Designing an antibody against an archaeal GIY-YIG domain-containing protein

How does an antibody grip a surface where oily side chains sit among charged ones? That was the problem at this site on an archaeal GIY-YIG domain-containing protein. Leucines and aromatic rings offered something to bury, but beside them lay arginines, lysine and acidic residues, which are costly to take out of water without a suitable partner.

Here is the target: MDSNELSLLLKGISDWRPFTEYTIRRAPTRPGVYVIRMAGGRRFGRLRGESDILYIGSTEAKKGLRQRLRQYLHPGPTQWTNKRVNQLAKKYEMEVAWYPCDEAGNLEHQLLRRYLEQHDELPPLNHASRKRLKKTLVETIKVSDEGIPEGFSVNNED

And here is the starting antibody Fv: VH: QVQLQQPGTELVNPGASLKMSCKTSGYNFTYAQIHWVKQTPGQGLEWIGAIIVLLEFTSYSQKFKGKATLTTDTSSSTAYMQLSSLTSEDSAVYYCARLEPTGEIYWGQGTSVTVSS VL: QIVLTQSPSSLAVSVGEKVTLSCKSSQSLDYGFKNKNFLAWYQQKSGRSPKLLLHWYNTRASGVPDRFTGSGSGTDFTLTISSVKAEDLAVYYCQQDVVLRWTFGGGTKLEIK

In silico complex, binder last:
């Protein structure tokens, strides 16, 4: 699953815009799914295939996508994923798109399931869910200082 | 040029279940988003639910939760809606519609369902 | 949950007249950088399926004549028929198509004198 497949699946997904305060201030105050990708058509290897998607998330909170996305730009002291995304946004051009919807948590789960089926691992910044992958097919992804995960090929016939 | 084919009529008994089909033509059924709509004669349009085919992700109107079930068969490029525990209030025309990435929406011709009294 | 209110409920006009139909949403239909409102307009002739006229409030679907135009923003939307033809006899529906949850207005019946 890459950003092109997402655009086919999620008709009405927003344009891909730089992951910045300006962009996020324009996000809706509604529940939905959001996706973070590498800008400029840059792709990176997965255990199986390749992708440009760094993170898939959701919010069902009433303050919605805007509030959730701001937390990545203003991470709390213990919010490791938010801090990691913030660091990568300063080093690389990252883009965000959103998809306002009800049942956003369930949609996020199905998108992550599809990604896992295609790549045998979750997006690099979805750290917490990686522990539930089939361990014989998945290794911990090394995330470099450049924010591009170092994957390696495994036999995908399984 | 997406086309959606639905059976024209269905006559069913009260209390039965009905599974109606929506066979699509055109490209990329697995990326399709299929919506279902009810219209009672002389009334407006009422949304039932939708399915994103590849994800098997369904969303339902609150009124139709537990009443309608949406599924697909990708090998035949066909979407299905099952209505359970039919009553005379379920007598209506049921449309399927396909939403395209362009924002265009293509409609089937509708299935007229009559629940015999 | 979004409610769409259409007005008038019906009207009769002569061929060649300009017609303006209103659709009001209980919530804004503008969802970010697309600068598009998730509202569609349909024409439904008796005994037929709905036909899409406009999507994203003002974009004509393929094959729709340019006498059909859409305008508005946020919560207030308008379908305009610049010069009505006899073939425009139909019920017109607005629809919000915020992703995976649709809502329809009650419809406006257009009659030709």
């Amino acid at each position: 699953m890459d950003s092109n497949e997402l655009s086919l699946l999620l008709k009405g997904i927003s344009d891909w815009r730089p992951f910045t305060e300006y962009t996020i201030r324009r996000a809706p105050t509604r529940p939905g799914v959001y996706v973070i990708r590498m800008a400029g058509g840059r792709r990176f290897g997965r255990l199986r295939g390749e992708s440009d998607i760094l993170y898939i998330g959701s919010t069902e909170a009433k303050k919605g996508l805007r509030q959730r996305l701001r937390q990545y730009l203003h991470p709390g002291p213990t919010q490791w994923t938010n801090k990691r995304v913030n660091q990568l946004a300063k080093k690389y051009e990252m883009e965000v798109a959103w998809y306002p919807c009800d049942e956003a948590g369930n949609l996020e789960h199905q998108l992550l399931r599809r990604y896992l089926e295609q790549h045998d691992e979750l997006p690099p910044l979805n750290h917490a869910s990686r522990k539930r992958l089939k361990k014989t097919l998945v290794e911990t992804i090394k995330v470099s200082d450049e924010g591009i995960p170092e994957g390696f090929s495994v036999n995908n016939e399984d | 040029q997406v086309q959606l084919q639905q059976p024209g009529t269905e006559l069913v008994n009260p209390g039965a279940s009905l599974k109606m089909s929506c066979k699509t033509s055109g490209y990329n059924f697995t990326y399709a988003q299929i919506h279902w709509v009810k219209q009672t004669p002389g009334q407006g349009l009422e949304w039932i639910g939708a399915i994103i085919v590849l994800l098997e992700f369904t969303s339902y109107s609150q009124k139709f939760k537990g009443k309608a079930t949406l599924t697909t068969d990708t090998s035949s490029s066909t979407a299905y809606m099952q209505l359970s525990s039919l009553t005379s209030e379920d007598s209506a025309v049921y449309y399927c519609a396909r939403l395209e990435p362009t924002g265009e929406i293509y409609w089937g011709q509708g299935t007229s369902v009559t629940v015999s009294s | 949950q979004i409610v769409l209110t259409q007005s008038p409920s019906s009207l009769a006009v002569s061929v060649g007249e300009k017609v303006t139909l209103s659709c009001k949403s209980s919530q804004s239909l503008d969802y970010g950088f697309k600068n598009k409102n998730f509202l569609a307009w349909y024409q439904q002739k008796s005994g037929r399926s709905p036909k899409l006229l406009l999507h994203w409030y003002n974009t004509r679907a393929s094959g729709v004549p340019d006498r059909f135009t859409g305008s508005g923003s946020g919560t207030d939307f308008t379908l305009t028929i610049s010069s009505v033809k006899a073939e425009d006899l139909a019920v017109y529906y607005c629809q919000q198509d915020v992703v995976l949850r649709w809502t329809f207005g009650g419809g406006t019946k257009l009659e030709i004198k």

Residues are numbered sequentially along each chain. Every structure and outcome I describe was predicted by computer, and none was tested experimentally. Each mutant was made from the best design so far, which I call the reference, and compared with it.

1. Against the reference, heavy-chain Y31R+E100Y with light-chain F33V+R101L lost heavily on predicted affinity. Heavy-chain Tyr31 had lain against target Glu5, Leu8 and Leu9, while heavy-chain Glu100 had only grazed target Lys11. Light-chain Phe33 had nestled among target Arg17, Thr23, Arg26 and Trp98, and light-chain Arg101 had paired with target Asp102. The mutant could not be placed reliably on the target. Removing two interface rings and a salt bridge looked costly, but no single mutation could be blamed.

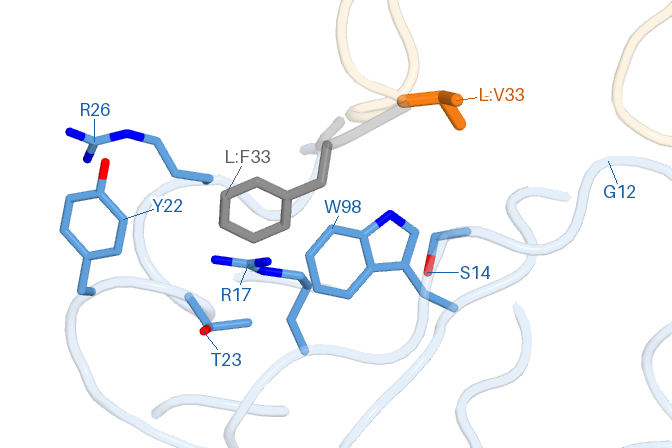
Light-chain F33V is overlaid on the reference pose, with the old side chain gray, the new one orange, and target residues, including Arg17, Arg26 and Trp98, blue. Throughout, dashed lines are the polar contacts of just the one model drawn; the text follows the consensus of the predictions, so the two can differ.

2. Heavy-chain Q33E rendered the binder far less sticky in the prediction. Heavy-chain Gln33 had just brushed target Leu9, Lys11 and Tyr99, and the mutant found no convincing position. Glutamate has nearly the shape of glutamine, so I suspect the charge was unwelcome, despite the nearby lysine.

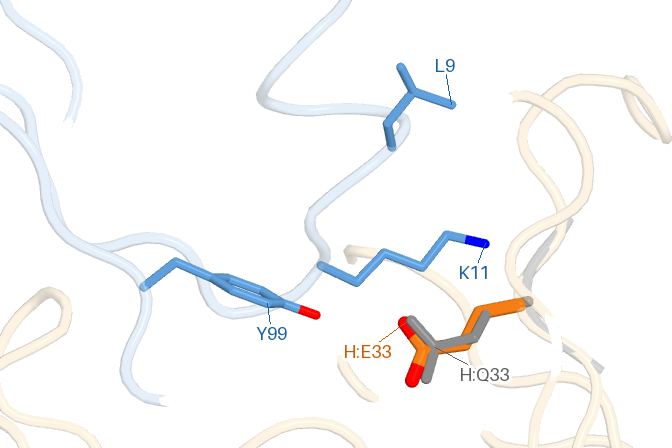
Heavy-chain Q33E is overlaid on the reference pose beside target Leu9, Lys11 and Tyr99.

3. By the model's reckoning, heavy-chain Y31G was a far weaker binder than the reference. The tyrosine had hydrogen-bonded to target Glu5 and covered Leu8 and Leu9 on the same target helix. With glycine, no dependable pose emerged. Losing that cover was the likely cause, although glycine may also have loosened the loop.

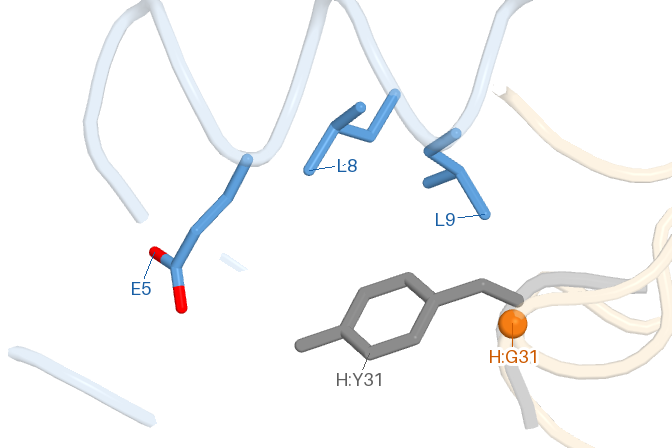
Heavy-chain Y31G is shown with target Glu5, Leu8 and Leu9.

4. The binder bearing light-chain K34N was predicted to stick better than the reference. In the first light-chain loop, the lysine had rested on target Ser14. Asparagine instead made a backbone hydrogen bond with target Asp15 and another hydrogen bond to target Arg17, while light-chain Phe33 reached target Gly12. A short, neutral amide plausibly suited an arginine neighbour better than another positive charge did. This mutant became the reference.

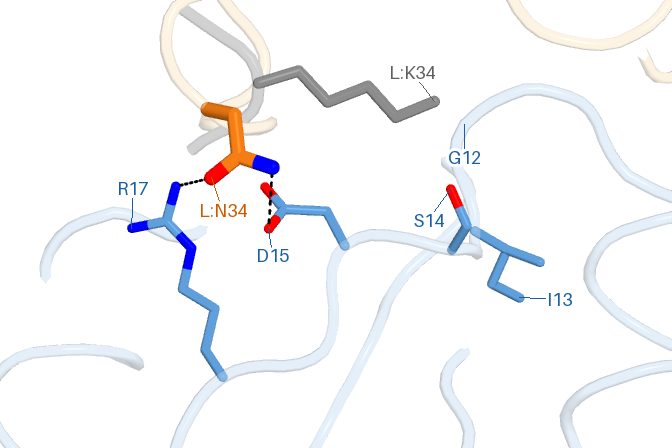
Light-chain K34N is shown with target Ser14, Asp15 and Arg17.

5. Against that reference, heavy-chain Q33E with light-chain L100M lost badly on computed affinity. Heavy-chain Gln33 had been hydrogen-bonding to the backbone of target Leu9. Now the antibody sat differently, with the glutamate paired to target Arg113, and light-chain residue 100 skimming target Arg113 and Glu117 instead of Tyr99. Given its earlier showing alone, the glutamate was the likelier culprit, new salt bridge notwithstanding.

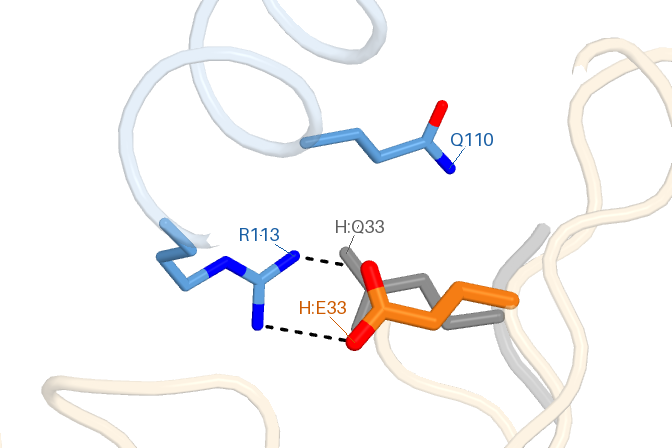
Heavy-chain Q33E is shown near target Gln110 and Arg113, with the old binder overlaid on the new pose.

6. Heavy-chain I52P+L54F with light-chain Y31G+V99I left the modelled binder much less sticky. Heavy-chain Pro52 lost the isoleucine's faint contacts, whereas heavy-chain Phe54 still met target Leu9 and Arg114. Light-chain Gly31 kept a backbone hydrogen bond to target Trp98 but gave up the ring's contacts with target Pro28, Arg30 and Pro100. Light-chain residue 99 shifted from target Pro100 and Cys101 to target Leu10, Lys11 and Tyr99. Proline and glycine may have disturbed their loops, but the effects could not be separated.

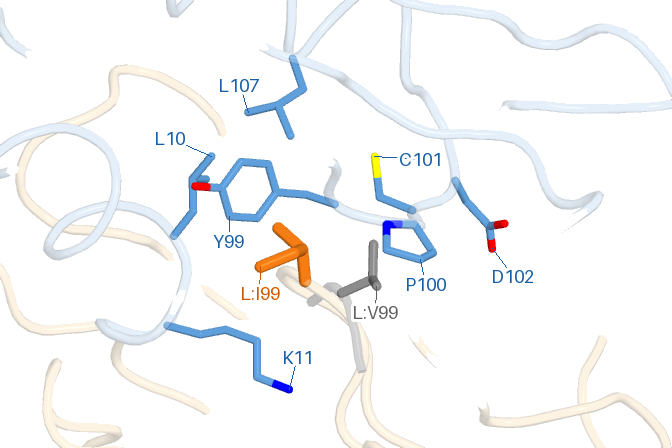
Light-chain V99I is shown with target Leu10, Lys11, Tyr99, Pro100 and Cys101.

7. As the model saw it, heavy-chain Y31R with light-chain R101Y bound about as well as the reference, which stayed. Heavy-chain Arg31 retained contact with target Leu9 but lost target Glu5 and Leu8. Light-chain Tyr101 gave up the salt bridge to target Asp102 and found no steady partner. The contacts did not explain a tie. Still, neither original residue seemed indispensable, and arginine's long stem perhaps supplied some cover that glycine could not.

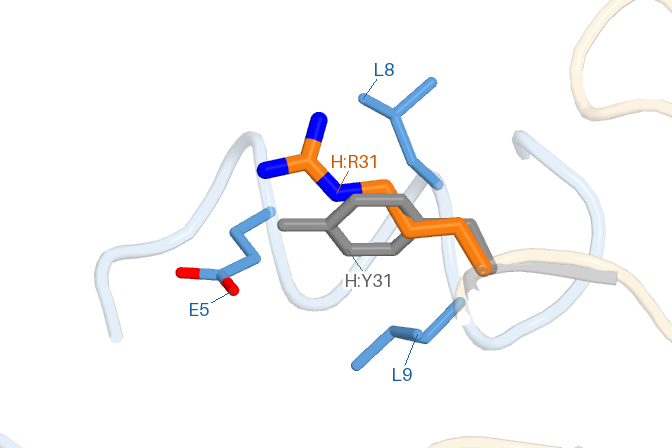
Heavy-chain Y31R is shown with target Glu5, Leu8 and Leu9.

8. The binder bearing light-chain G32E was expected to stick worse than the reference. The glycine's backbone hydrogen bond to target Arg17 gave way to packing and a salt bridge with target Arg26. Next door, light-chain Phe33 traded target Gly12 and Asp15 for target Arg17 and Arg26. Perhaps the ion pair did not repay the cost of rearranging the loop.

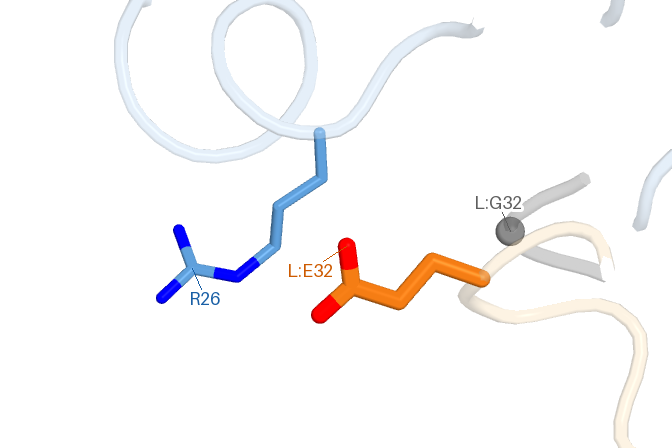
Light-chain G32E is shown with target Arg26.

9. Against the reference, heavy-chain I52L+L54A+I105D with light-chain V99T won on predicted affinity. In the heavy chain, Leu52 remained a glancing contact, Asp105 had no steady target partner, and Ala54 exchanged packing against target Leu9 and Arg114 for a backbone hydrogen bond to that arginine. Light-chain Thr99 kept target Pro100 but released target Cys101. Elsewhere, heavy-chain Glu56 gained a salt bridge to target Arg113, and heavy-chain Tyr31 and Pro101 engaged target Lys11. The smaller alanine may have let the loops settle differently, but the credit belonged to the group. All four mutations were carried forward.

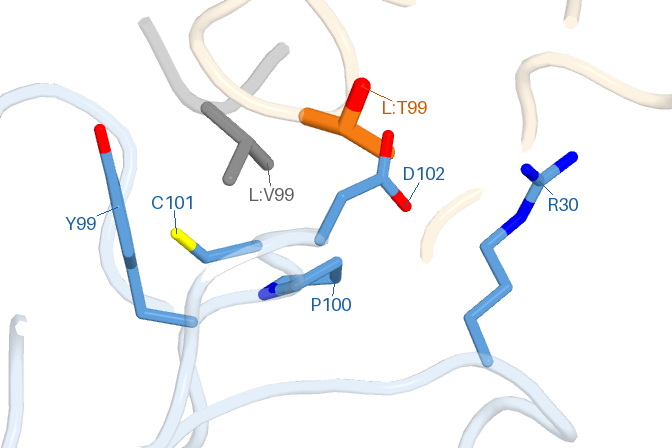
Light-chain V99T is shown with target Tyr99, Pro100 and Cys101.

10. Light-chain L100M made the binder no more or less sticky in the calculation. Where leucine had only brushed target Tyr99, methionine lay against it, and light-chain Arg101 added contact with target Asp102. Either hydrophobic side chain apparently served, which strengthened the case against the glutamate in mutant 5. The reference kept its leucine.

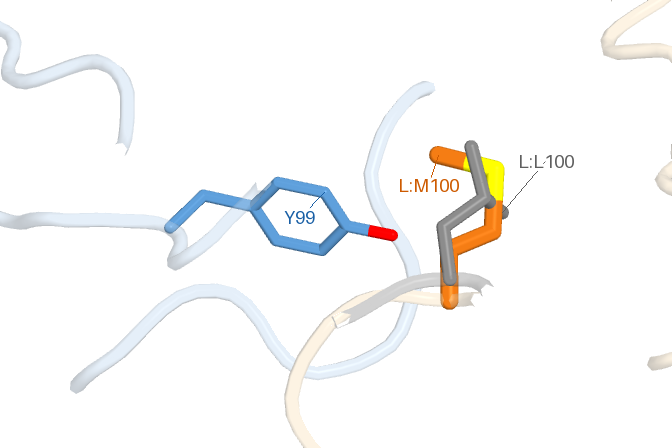
Light-chain L100M is shown with target Tyr99.

11. By the model's estimate, heavy-chain L55T with light-chain S28A+F38W+T99I was a far weaker binder than the reference. Heavy-chain Leu55 had sat among target Leu9, Gln110, Leu111 and Arg114. In the light chain, Ser28 had made a backbone hydrogen bond to target Arg30, Phe38 had covered target Gly12, and Thr99 had met target Pro100. No trustworthy pose remained. Polar threonine may have fitted poorly among leucines, or tryptophan may have crowded the interface, but neither was tested alone.

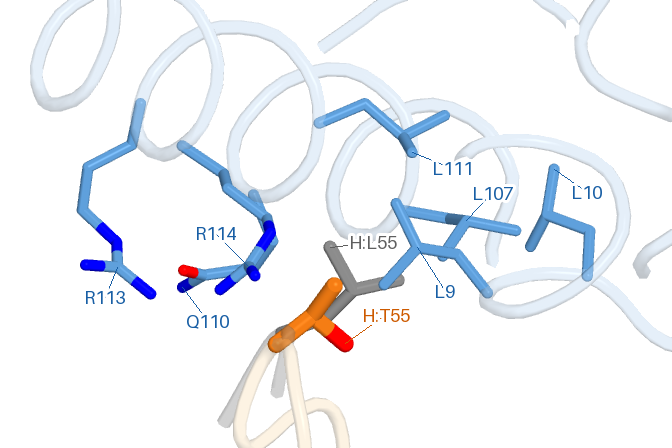
Heavy-chain L55T is overlaid on the reference pose near target Leu9, Gln110, Leu111 and Arg114.

12. The binder bearing light-chain Y31D+V98A was predicted to hold the target better than the reference did. Both positions actually lost contact. Light-chain Asp31 left target Pro100 and only skirted target Arg17 and Arg26, while light-chain Ala98 largely let go of target Arg30. However, light-chain Leu100 gained a backbone-to-backbone hydrogen bond with target Pro100 and contact with target Cys101, and heavy-chain Gln33 hydrogen-bonded to target Tyr99. Smaller side chains may have let the backbones meet, with aspartate suiting the positive surroundings. The pair entered the reference.

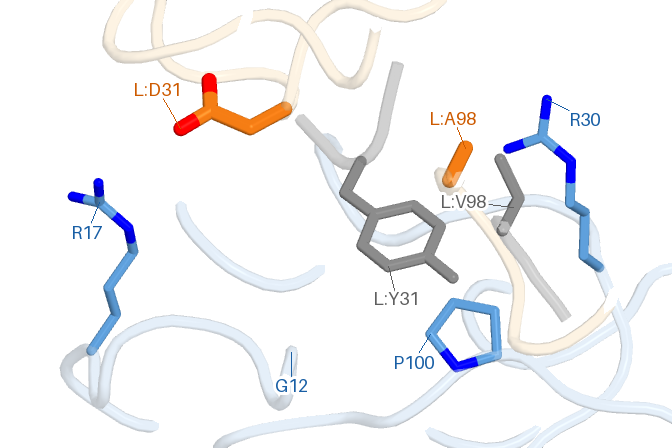
Light-chain Y31D+V98A is shown with target Gly12, Arg17, Arg30 and Pro100.

13. Against this reference, heavy-chain T30V+Y31K+Q33D+T58I lost by a wide margin on modelled affinity. Heavy-chain positions 30 and 58 made little or no contact either way. Heavy-chain Lys31 kept the backbone hydrogen bond to target Lys11 but lost target Glu5, Leu8 and Leu9. Heavy-chain Asp33 swapped the hydrogen bond to target Tyr99 for a salt bridge with target Lys11. Uncovering the helix and placing an acid at position 33 both echoed earlier losses, so either could have contributed.

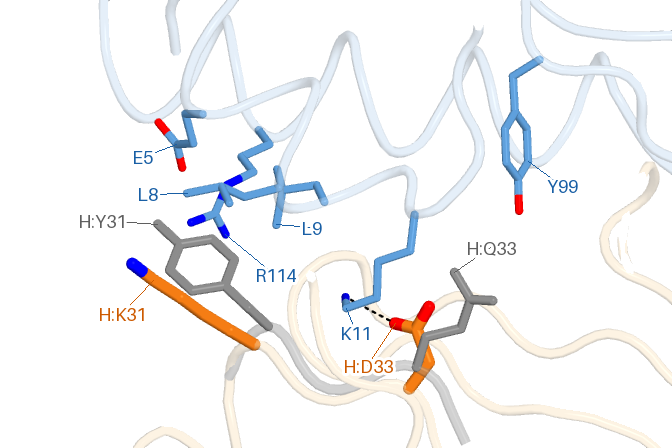
Heavy-chain Y31K+Q33D is shown with target Glu5, Leu8, Leu9, Lys11 and Tyr99.

14. Light-chain K36G left the binder's predicted stickiness about the same. The lysine had scarcely reached target Asp15, and glycine made no lasting contact. So marginal an interaction apparently mattered little, and the reference stood.

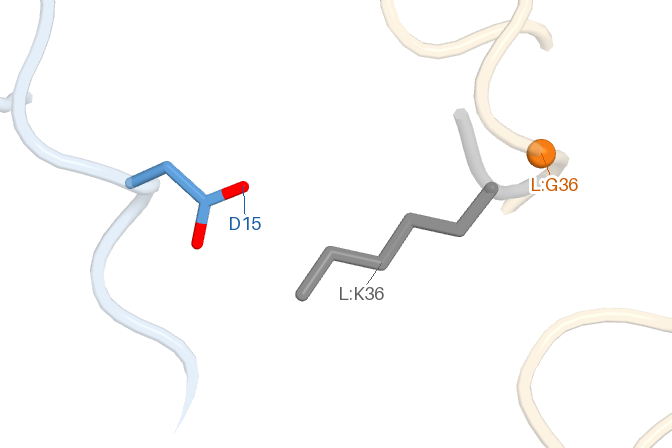
Light-chain K36G is shown with target Asp15.

The best design overall was therefore mutant 12, carrying heavy-chain I52L+L54A+I105D and light-chain Y31D+K34N+V98A+V99T. It was predicted to bind far better than the starting antibody, with a confidently modelled interface.

Here is its sequence: VH: QVQLQQPGTELVNPGASLKMSCKTSGYNFTYAQIHWVKQTPGQGLEWIGAILVALEFTSYSQKFKGKATLTTDTSSSTAYMQLSSLTSEDSAVYYCARLEPTGEDYWGQGTSVTVSS VL: QIVLTQSPSSLAVSVGEKVTLSCKSSQSLDDGFNNKNFLAWYQQKSGRSPKLLLHWYNTRASGVPDRFTGSGSGTDFTLTISSVKAEDLAVYYCQQDATLRWTFGGGTKLEIK

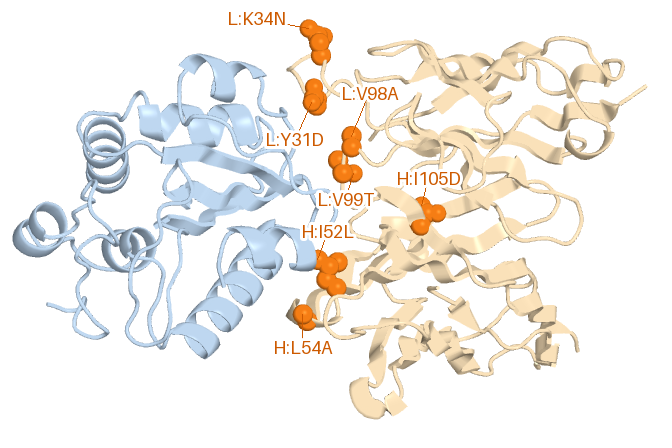
The whole final complex is shown with the target pale blue, the binder pale orange, and side chains that differ from the start as orange spheres.

So what did this target want? The predictions favored hydrophobic cover for its helices: heavy-chain Tyr31 over target Leu8 and Leu9, heavy-chain Leu55 against target Leu111, and heavy-chain Phe57 against target Leu107. The best design also kept the ring of light-chain Phe33 beside target Trp98 and Arg26, and hydrophobic light-chain Leu100 along target Tyr99 to Cys101.

Around that packing, the predictions favored neutral amides at heavy-chain 33 and light-chain 34. Within combined mutations, they also favored smaller residues at heavy-chain 54 and light-chain 31 and 98, and threonine at light-chain 99. Salt bridges joined heavy-chain Glu56 to target Arg113, heavy-chain Lys65 to target Glu103, and light-chain Arg101 to target Asp102, although the last appeared replaceable.

The things to avoid were glycine at heavy-chain 31 and an acid at heavy-chain 33 or light-chain 32. Even on so charged a surface, a new salt bridge was no guarantee of better predicted binding.